# Mutating an antibody Fv against a BolA family regulator

An arginine on a helix, set among leucines, an alanine and a methionine, gave this binding site its character: a positive charge amid nonpolar side chains. The target was a BolA family transcriptional regulator from Pseudomonadota. All structures and binding effects described here were predicted by computation, and none was measured.

Target sequence: MNIAQFLKDKFPDAEISADGADCSTRLLIVSSHFEGLPTLARHRLVMSSLKEQFQSGEVHALSLETKTPSEIS

Starting Fv: VH: EVKLQESGGGLVQPGGSMKLSCVASGFTFSDEVMSWVRQSPEKGLEWVAEIDRKKDGSATHYAESVKGKFIISRDDSKSRLYLQMNSLRAEDTGIYYCVLLSLWNPGEDYWGQGTSVTVSS VL: DIQLTQSPAFMAASPGEKVTITCSVSSSSIYDDVHWYQQKSETSPKPWIYGTSLLVSGVPVRFSGSGSGTSYSLTISSMEAEDAATYYCQQYDYVIITFGGGTKLEIK

This is the structural model for those sequences.
């Protein structure tokens, strides 16, 4: 499963940048869904979307950076 | 290797104040959310406060039971987390843990060994 | 205000016995997950199961977690002496973190 495409399907407005090895993925996600949420709440929202991928072993480690569009401008 | 070491606990009278410290190593401290969790026989584990990472403005959040009494803060240049505790009551007695919630590696939370706080008249 | 109720508060199990510990949540979290911690005497809690069912690295495969909504469980398929500990469930609700009251598990 391509993690960036999976998350794009879950968060269609998101701009997703991926970097790193297959099992140790770094993601930058920019989405308006994060408005009003502190970083930890954003992380939990993303991780709840990836529960099955962690269960399958497709992802072993994930590093997240989450921003709203206004936070990167 | 991640290490968290708390200090500053001890005996304090009701109504008193105390400041806890946690020194961190083995990770980029400014990039992580840091938390305090306490443990007592009566209430078990109880989350106290969290402070967001530096790039997110170090925003703070508190359990309702400690709002207005406790102040979480961080000094990223020294890799230190703090908890200022004011207006202490017997219910605040417990072991206070410095906790790292990993933003990068799910399931890799780290806990210090804790520092004991006793509020006794 | 989310409350987590663990059951039982205390139990003992013989080696080889199947153990099930439950965690009931007063209302569903938006994340729909529960996390578990193991704590042994005189030590700090250790993460054990995250995301309801994912084992932390190094946790024996005899442990499993399941559940959804308001009902979750931790299961040990075959009790071993080293599994004696207190187990806590935990849930996130935005920035709020809530723990269960704990289940003390002893070996017979």
């Amino acid at each position: 499963m391509n993690i960036a495409q999976f998350l794009k399907d879950k968060f269609p407005d998101a701009e997703i940048s991926a970097d790193g090895a297959d099992c140790s993925t770094r993601l930058l996600i920019v989405s308006s869904h994060f408005e009003g949420l502190p970083t930890l709440a954003r992380h939990r929202l993303v991780m709840s979307s990836l529960k099955e991928q962690f269960q399958s072993g497709e992802v072993h480690a994930l590093s997240l950076e989450t921003k709203t569009p206004s936070e990167i401008s | 290797e991640v290490k968290l070491q708390e200090s500053g606990g001890g005996l304090v009278q009701p109504g008193g104040s105390m400041k806890l410290s946690c020194v961190a190593s083995g990770f980029t401290f400014s990039d992580e959310v840091m938390s305090w969790v306490r443990q007592s026989p009566e209430k078990g584990l109880e989350w106290v406060a969290e402070i967001d990472r530096k790039k997110d403005g170090s925003a703070t959040h508190y359990a309702e039971s400690v709002k207005g009494k406790f102040i979480i803060s961080r000094d990223d240049s020294k890799s230190r987390l703090y908890l200022q505790m004011n207006s202490l009551r017997a219910e605040d007695t417990g072991i206070y843990y410095c906790v790292l919630l990993s933003l990068w590696n799910p399931g890799e939370d780290y806990w210090g060994q804790g520092t004991s706080v006793t509020v006794s008249s | 205000d989310i409350q987590l109720t663990q059951s039982p508060a205390f139990m003992a199990a013989s080696p080889g016995e199947k153990v099930t510990i439950t965690c009931s949540v007063s209302s569903s979290s938006i994340y729909d997950d529960v996390h578990w911690y193991q704590q042994k005497s005189e030590t700090s809690p250790k993460p054990w199961i995250y995301g309801t069912s994912l084992l932390v690295s190094g946790v024996p495969v005899r442990f499993s977690g399941s559940g959804s909504g308001t009902s979750y469980s931790l299961t040990i398929s075959s009790m071993e002496a080293e599994d004696a500990a207190t187990y806590y469930c935990q849930q996130y609700d935005y920035v709020i973190i809530t723990f269960g009251g704990g289940t003390k598990l002893e070996i017979k």

Residues are numbered sequentially along each chain, not by an antibody scheme. Antibody residues carry the label VH or VL, and unlabelled residues belong to the target.

In the starting model, VL Tyr31 and VL Tyr92 rested against that arginine, Arg44. CDR-H3 touched the same helix and reached the strand bearing Leu62 and Leu64, while CDR-H2 and CDR-L1 supplied salt bridges. Each candidate was made from the reference, the best design up to that point, and compared with it.

1. The mutation VL Tyr31→Ile, in CDR-L1, was predicted to be beneficial, and the candidate became the reference. The tyrosine had lain against Ala41, Arg44 and Leu45 and hydrogen bonded to the Ala41 backbone. Isoleucine kept all three neighbours without that bond, and VH Asp56 lost a salt bridge to Lys67. The contacts showed no obvious gain, though a compact aliphatic group may have fitted this helix face better.

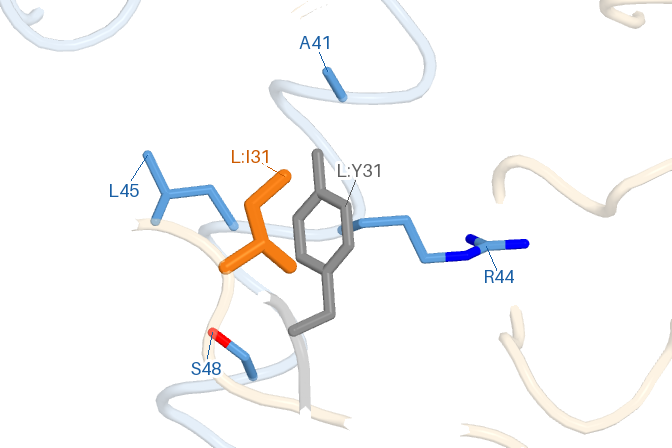
VL Tyr31→Ile, with the old side chain in gray, the new one in orange, and target residues Ala41, Arg44, Leu45 and Ser48 in blue. These views use one predicted model apiece and draw its polar contacts as dashes; a bond that most other predictions lack is treated as absent in the text.

2. With VL Tyr94→Pro, in CDR-L3, predicted binding improved, and the mutation was kept. Both residues touched Leu37, so the contacts did not explain the difference. Proline restricts backbone rotation and may have steadied the loop.

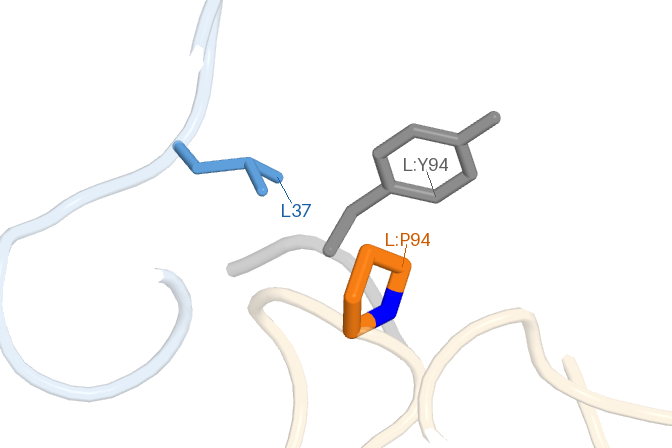
VL Tyr94→Pro beside target Leu37.

3. A candidate combining VL Ile30→Phe, VL Leu54→Tyr and VL Val95→Ala underperformed badly in silico and was discarded. The phenylalanine made firmer contact with Leu45, the tyrosine in CDR-L2 added Lys51 to an existing contact with Gln55, and the alanine stayed against Pro38. Nothing in these contacts accounted for so large a loss.

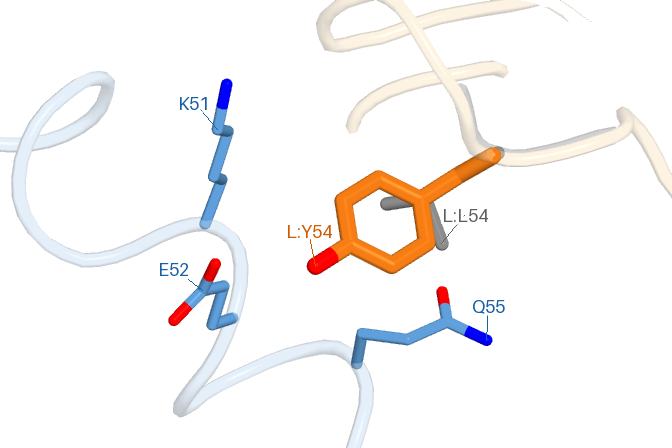
VL Leu54→Tyr near target Lys51, Glu52 and Gln55, with the old binder superimposed on the new pose.

4. Pairing VH Leu103→Ile with VL Leu54→Asn reduced predicted binding, and the reference stood. In CDR-H3, VH Leu103 had nestled against Thr39, Leu40 and His43, with a hydrogen bond from its backbone to His43. Isoleucine lost that bond and lay against Leu40, Arg44 and Met47, perhaps because branching next to the backbone altered the loop. The asparagine gained a hydrogen bond to Gln55 but offered less nonpolar surface, so either mutation could have been responsible.

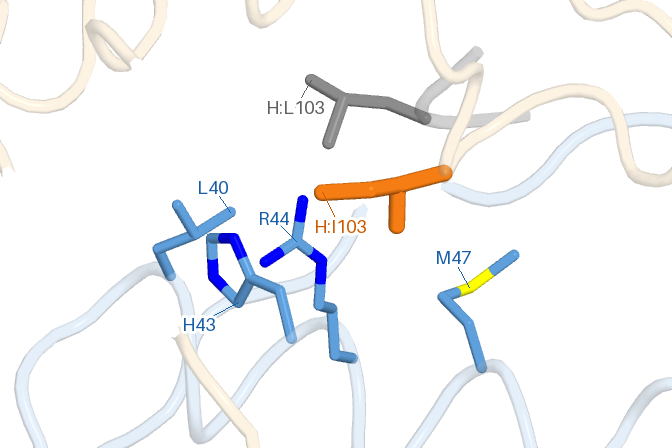
VH Leu103→Ile among target Leu40, His43, Arg44 and Met47, with the old binder overlaid on the new pose.

5. Three CDR-H3 mutations, VH Trp104→Ser, VH Asn105→Ile and VH Gly107→Pro, together outperformed the reference in silico and were carried forward. The serine gave up the tryptophan's contact with His43. Where the asparagine had only grazed Met47, isoleucine settled among His43, Met47, Phe54, Leu62 and Leu64 and formed a main-chain hydrogen bond with Leu62. Proline met Arg44 and Met47, where glycine had held no lasting contact, and VH Pro106 left Met47. Salt bridges also appeared from VH Arg53 and VH Lys55 to Glu65, and from VL Asp32 to Lys51. Filling the hydrophobic pocket between helix and strand was a plausible source of the gain, although none of the three was tested alone.

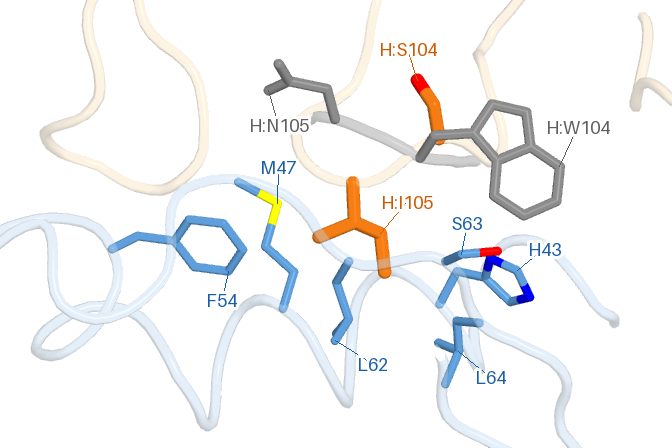
VH Asn105→Ile and VH Trp104→Ser with target His43, Met47, Phe54, Leu62, Ser63 and Leu64.

6. The pair VH Asp56→Asn and VH Asp109→Tyr was predicted to be deleterious and was dropped. Asparagine preserved the hydrogen bond to Thr39, but tyrosine replaced a salt bridge to Arg44 with a glancing contact. VH Asp52 also lost its bond to the Thr39 backbone, and VL Asp32 its salt bridge to Lys51. Removing a countercharge from the central arginine seemed the likelier cause.

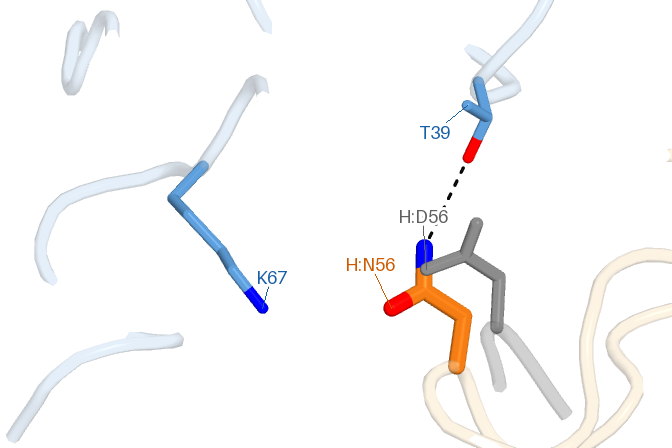
VH Asp56→Asn near target Thr39 and Lys67.

7. When VH Arg53→Lys, VL Gly51→Trp and VL Tyr92→Phe were combined, predicted binding fell sharply, and none was kept. The lysine bonded to His43 instead of pairing with Glu65, and the phenylalanine lost the tyrosine's hydrogen bond to Arg44 and its contact with Leu40. Tryptophan pressed against Met47, Ser48 and Lys51, where glycine had made little contact. The Fv shifted on the target, with VH Glu50 gaining a salt bridge to Arg44 and VH Lys55 losing one to Glu65. The bulky indole may have forced the move, though the lost polar bonds could also have contributed.

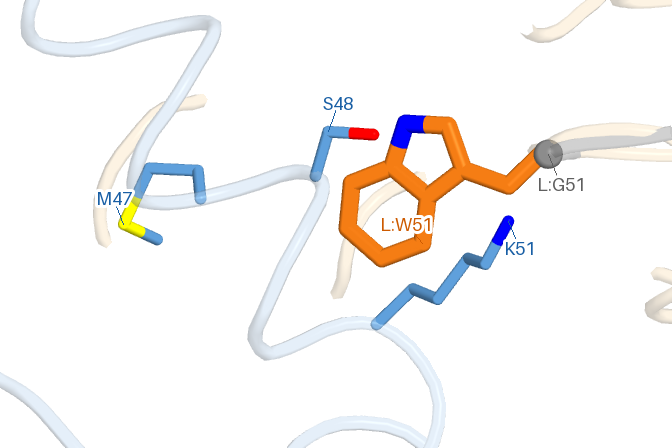
VL Gly51→Trp against target Met47, Ser48 and Lys51, with the old binder superimposed on the new pose.

8. The combination of VH Lys55→Arg, VL Ile31→Thr and VL Tyr92→Ser was predicted to be strongly deleterious and was rejected. Arginine maintained the salt bridge to Glu65. Threonine, however, let go of Ala41, Arg44 and Leu45, and serine kept a hydrogen bond to Arg44 without the ring's packing against it and Leu40. VH contacts with those two residues were lost as well. The small polar replacements probably left too much of the helix uncovered.

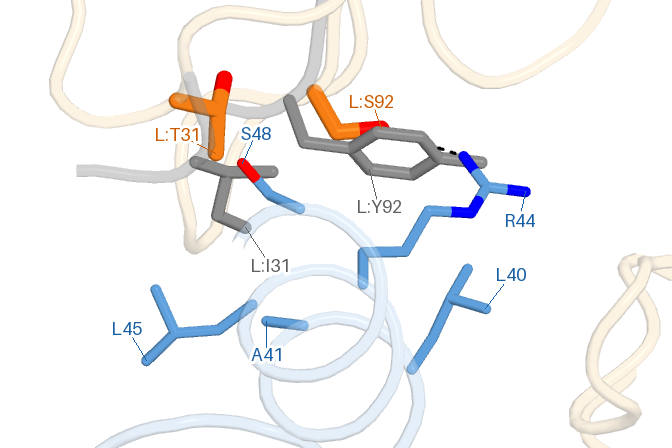
VL Ile31→Thr and VL Tyr92→Ser facing target Leu40, Ala41, Arg44, Leu45 and Ser48.

9. A candidate bearing VH Ile105→Phe, VL Ile31→Leu and VL Val95→Ile underperformed in silico and was set aside. Phenylalanine still touched Met47, Phe54 and Leu62 but lost His43, Leu64 and the main-chain bond, suggesting that a flat ring fitted the pocket less well. VL Leu31 kept its predecessor's partners, whereas VL Ile95 only brushed Gly36 and Pro38, and VL Asp32 lost its bonds to Lys51. Conserving hydrophobicity was not enough to conserve the interface.

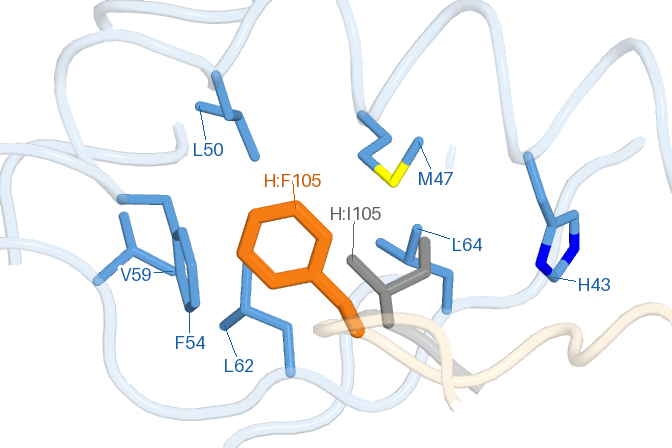
VH Ile105→Phe among target His43, Met47, Phe54, Leu62 and Leu64.

10. In CDR-L2, VL Gly51→Asn and VL Ser53→Ile together improved predicted binding, and both entered the reference. Asparagine made the contact with Met47 that glycine had only approached. Isoleucine exchanged the serine's hydrogen bond to Gln55 for packing along Lys51, Glu52 and Gln55, polar residues whose methylene groups offer nonpolar surface. Nearby, VL Asp33 bonded to Ser48 and joined VL Leu54 against Lys51. This broader contact apparently outweighed the loss of the salt bridge from VL Asp32 to Lys51.

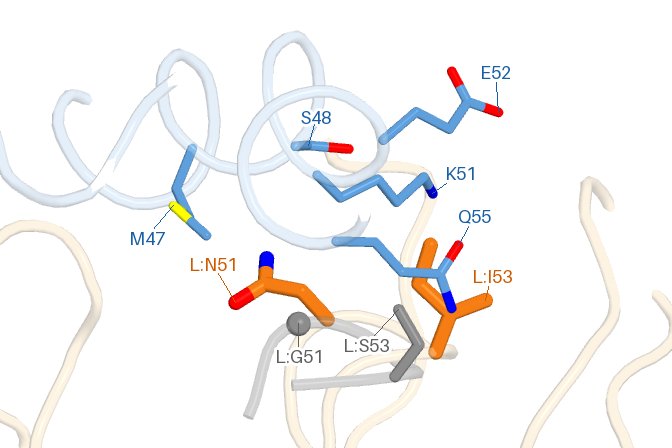
VL Ser53→Ile and VL Gly51→Asn alongside target Met47, Ser48, Lys51, Glu52 and Gln55.

11. On its own, VH Leu101→Glu in CDR-H3 was predicted to be neutral, so leucine stayed. Glutamate touched Leu40 just as leucine had, presumably through its aliphatic stem, and its charge brought no new salt bridge.

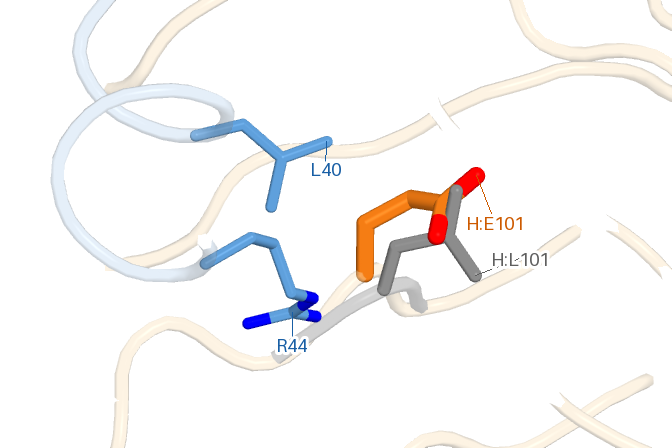
VH Leu101→Glu near target Leu40 and Arg44.

12. With VH Ile105→Arg and the reversion VL Ile53→Ser, predicted binding was reduced, and the reference held. Arginine kept the main-chain bond to Leu62 and added a bond to the His60 backbone, but it lost His43 and Leu64, and both following prolines lost contacts. The serine scarcely reached Gln55. A charge in the hydrophobic pocket and thinner packing by CDR-L2 may each have carried a cost.

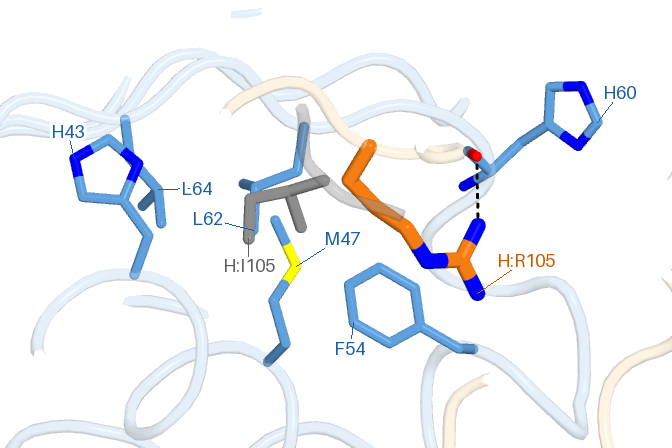
VH Ile105→Arg with target His43, Met47, Phe54, His60, Leu62 and Leu64.

13. The single mutation VH Pro106→Tyr underperformed in silico and was not retained. Proline had rested on Phe54 and Ala61, whereas tyrosine merely skimmed Met47. VH Ile105 also lost its main-chain bond to Leu62, and VH Pro107 its contact with Arg44. The effect on both neighbours suggested that the proline helped shape CDR-H3.

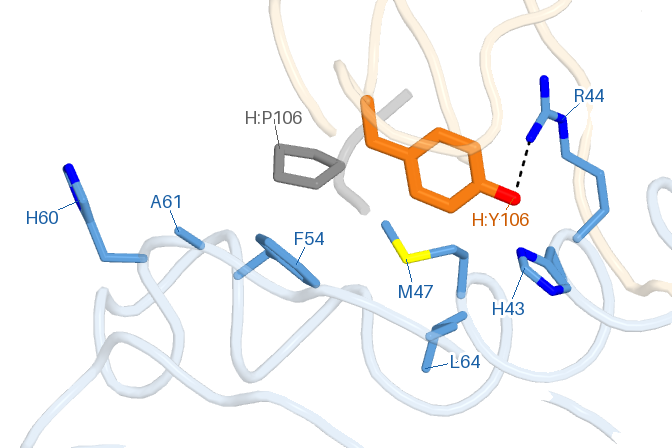
VH Pro106→Tyr near target Arg44, Met47, Phe54 and Ala61.

14. Tested alone, VL Leu54→Tyr was predicted to be deleterious, and leucine was retained. The leucine had lain against Lys51, Phe54 and Gln55. Tyrosine kept the latter two and hydrogen bonded to the backbone of Lys51 and Gln55, but neither it nor VL Asp33 now packed against Lys51. VH Pro106 and VH Pro107 also parted from Phe54 and Arg44, respectively. The new bonds seemingly did not repay the disturbed packing.

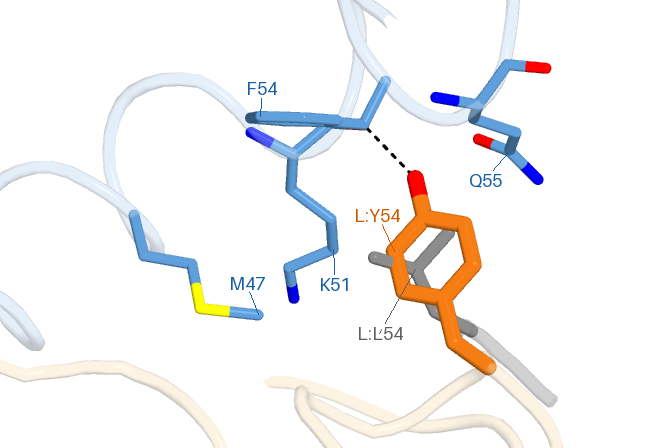
VL Leu54→Tyr beside target Met47, Lys51, Phe54 and Gln55.

15. Introducing VH Asp56→Gln with VL Ile30→Met left predicted binding essentially unchanged, and neither was adopted. Glutamine lost the hydrogen bond to Thr39, while methionine firmed up a marginal contact with Leu37. Either both effects were small or they cancelled.

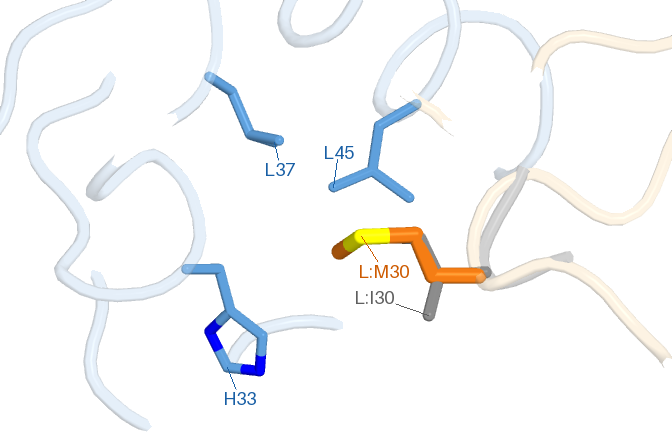
VL Ile30→Met near target His33, Leu37 and Leu45.

16. The CDR-H2 mutation VH Arg53→Ser roughly matched the reference in silico and did not replace it. Serine made no lasting contact, the salt bridges to Glu65 from both this position and VH Lys55 disappeared, and VL Tyr92 left Leu40. These ion pairs therefore appeared to contribute little, as often happens when water competes for the charges.

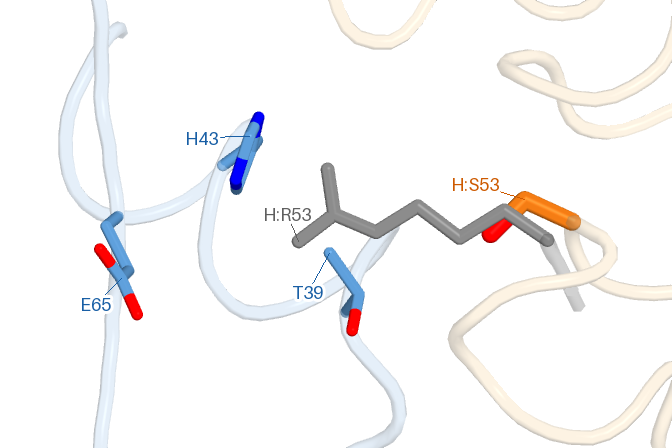
VH Arg53→Ser with target Thr39, His43 and Glu65.

17. Together, VH Asp56→Phe, VH Ser104→Ile and VL Thr52→Gly reduced predicted binding and were discarded. Phenylalanine traded the Thr39 hydrogen bond for faint contacts, and the other two positions had little contact before or after. Elsewhere, interactions formed with Ala41, Val46 and Ser48, but VH Val33 left Leu40, VH His61 left Pro38, and the VH Ser102 backbone lost its bond to Arg44. The harm may have been indirect and could not be assigned to one mutation.

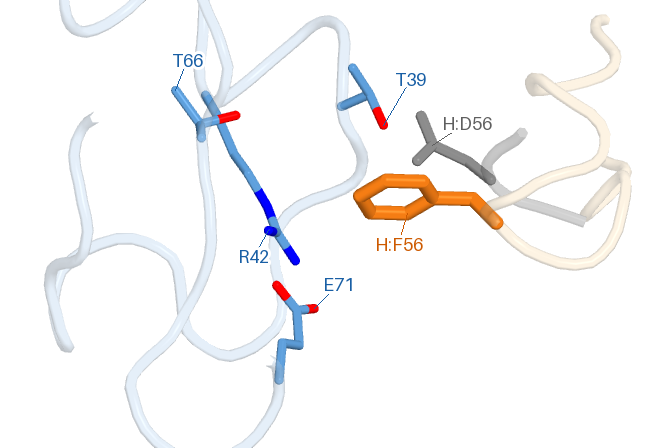
VH Asp56→Phe near target Thr39, Arg42, Thr66 and Glu71.

18. A candidate with VH Ile105→Asn, VL Asp32→Asn and VL Leu54→Asp underperformed by a wide margin in silico and was rejected. VL Asn32 preserved a backbone hydrogen bond to Lys51. VH Asn105, however, kept only Met47 and Phe54 and lost the bond to Leu62, while VL Asp54 kept only Gln55. VH Pro106 and VH Pro107 lost contacts too. Placing polar groups at two nonpolar packing positions was the probable cause.

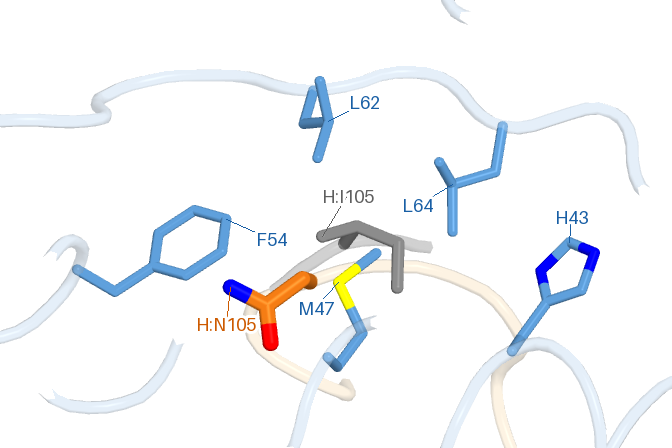
VH Ile105→Asn among target His43, Met47, Phe54, Leu62 and Leu64.

The best design overall was candidate 10, which far outperformed the starting Fv in silico and had a confidently predicted interface. It carried VH Trp104→Ser, VH Asn105→Ile, VH Gly107→Pro, VL Tyr31→Ile, VL Gly51→Asn, VL Ser53→Ile and VL Tyr94→Pro.

Final Fv: VH: EVKLQESGGGLVQPGGSMKLSCVASGFTFSDEVMSWVRQSPEKGLEWVAEIDRKKDGSATHYAESVKGKFIISRDDSKSRLYLQMNSLRAEDTGIYYCVLLSLSIPPEDYWGQGTSVTVSS VL: DIQLTQSPAFMAASPGEKVTITCSVSSSSIIDDVHWYQQKSETSPKPWIYNTILLVSGVPVRFSGSGSGTSYSLTISSMEAEDAATYYCQQYDPVIITFGGGTKLEIK

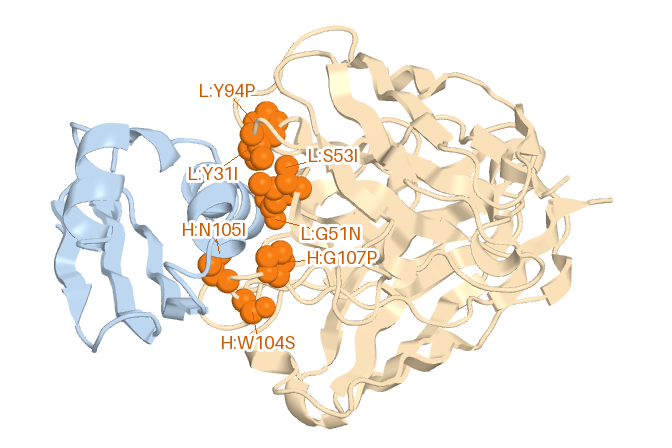
The final complex, with the target in pale blue, the Fv in pale orange and the side chains that differ from the start as orange spheres.

The predictions favored a binder with well-fitted aliphatic side chains: isoleucine at VH 105 in the pocket lined by His43, Met47, Phe54, Leu62 and Leu64, isoleucine at VL 31 on Ala41, Arg44 and Leu45, and VH Leu103 beside Leu40. VL Ile53 and VL Leu54 covered the stems of Lys51 and Gln55, with VL Asn51 against Met47. Around Arg44, the preferred designs kept an acid at VH 109 and a tyrosine at VL 92, which supplied both a ring and a hydroxyl. They also had prolines at VH 106, VH 107 and VL 94, and hydrogen bonds from the CDR-H3 backbone to His43, Arg44 and Leu62. Of these preferences, only those at VL 31, VL 54, VL 94 and VH 106 were isolated by single mutations; the rest were inferred from combinations.

The predictions tolerated glutamate at VH 101 and the loss of the Glu65 salt bridges. They disfavored candidates with polar, charged or aromatic residues at VH 105 or VL 54, small polar residues at VL 31 and VL 92, or large rings at VL 51 and VH 106. Above all, they favored keeping the helix and its neighbouring pocket closely covered, even when a substitute offered an extra hydrogen bond.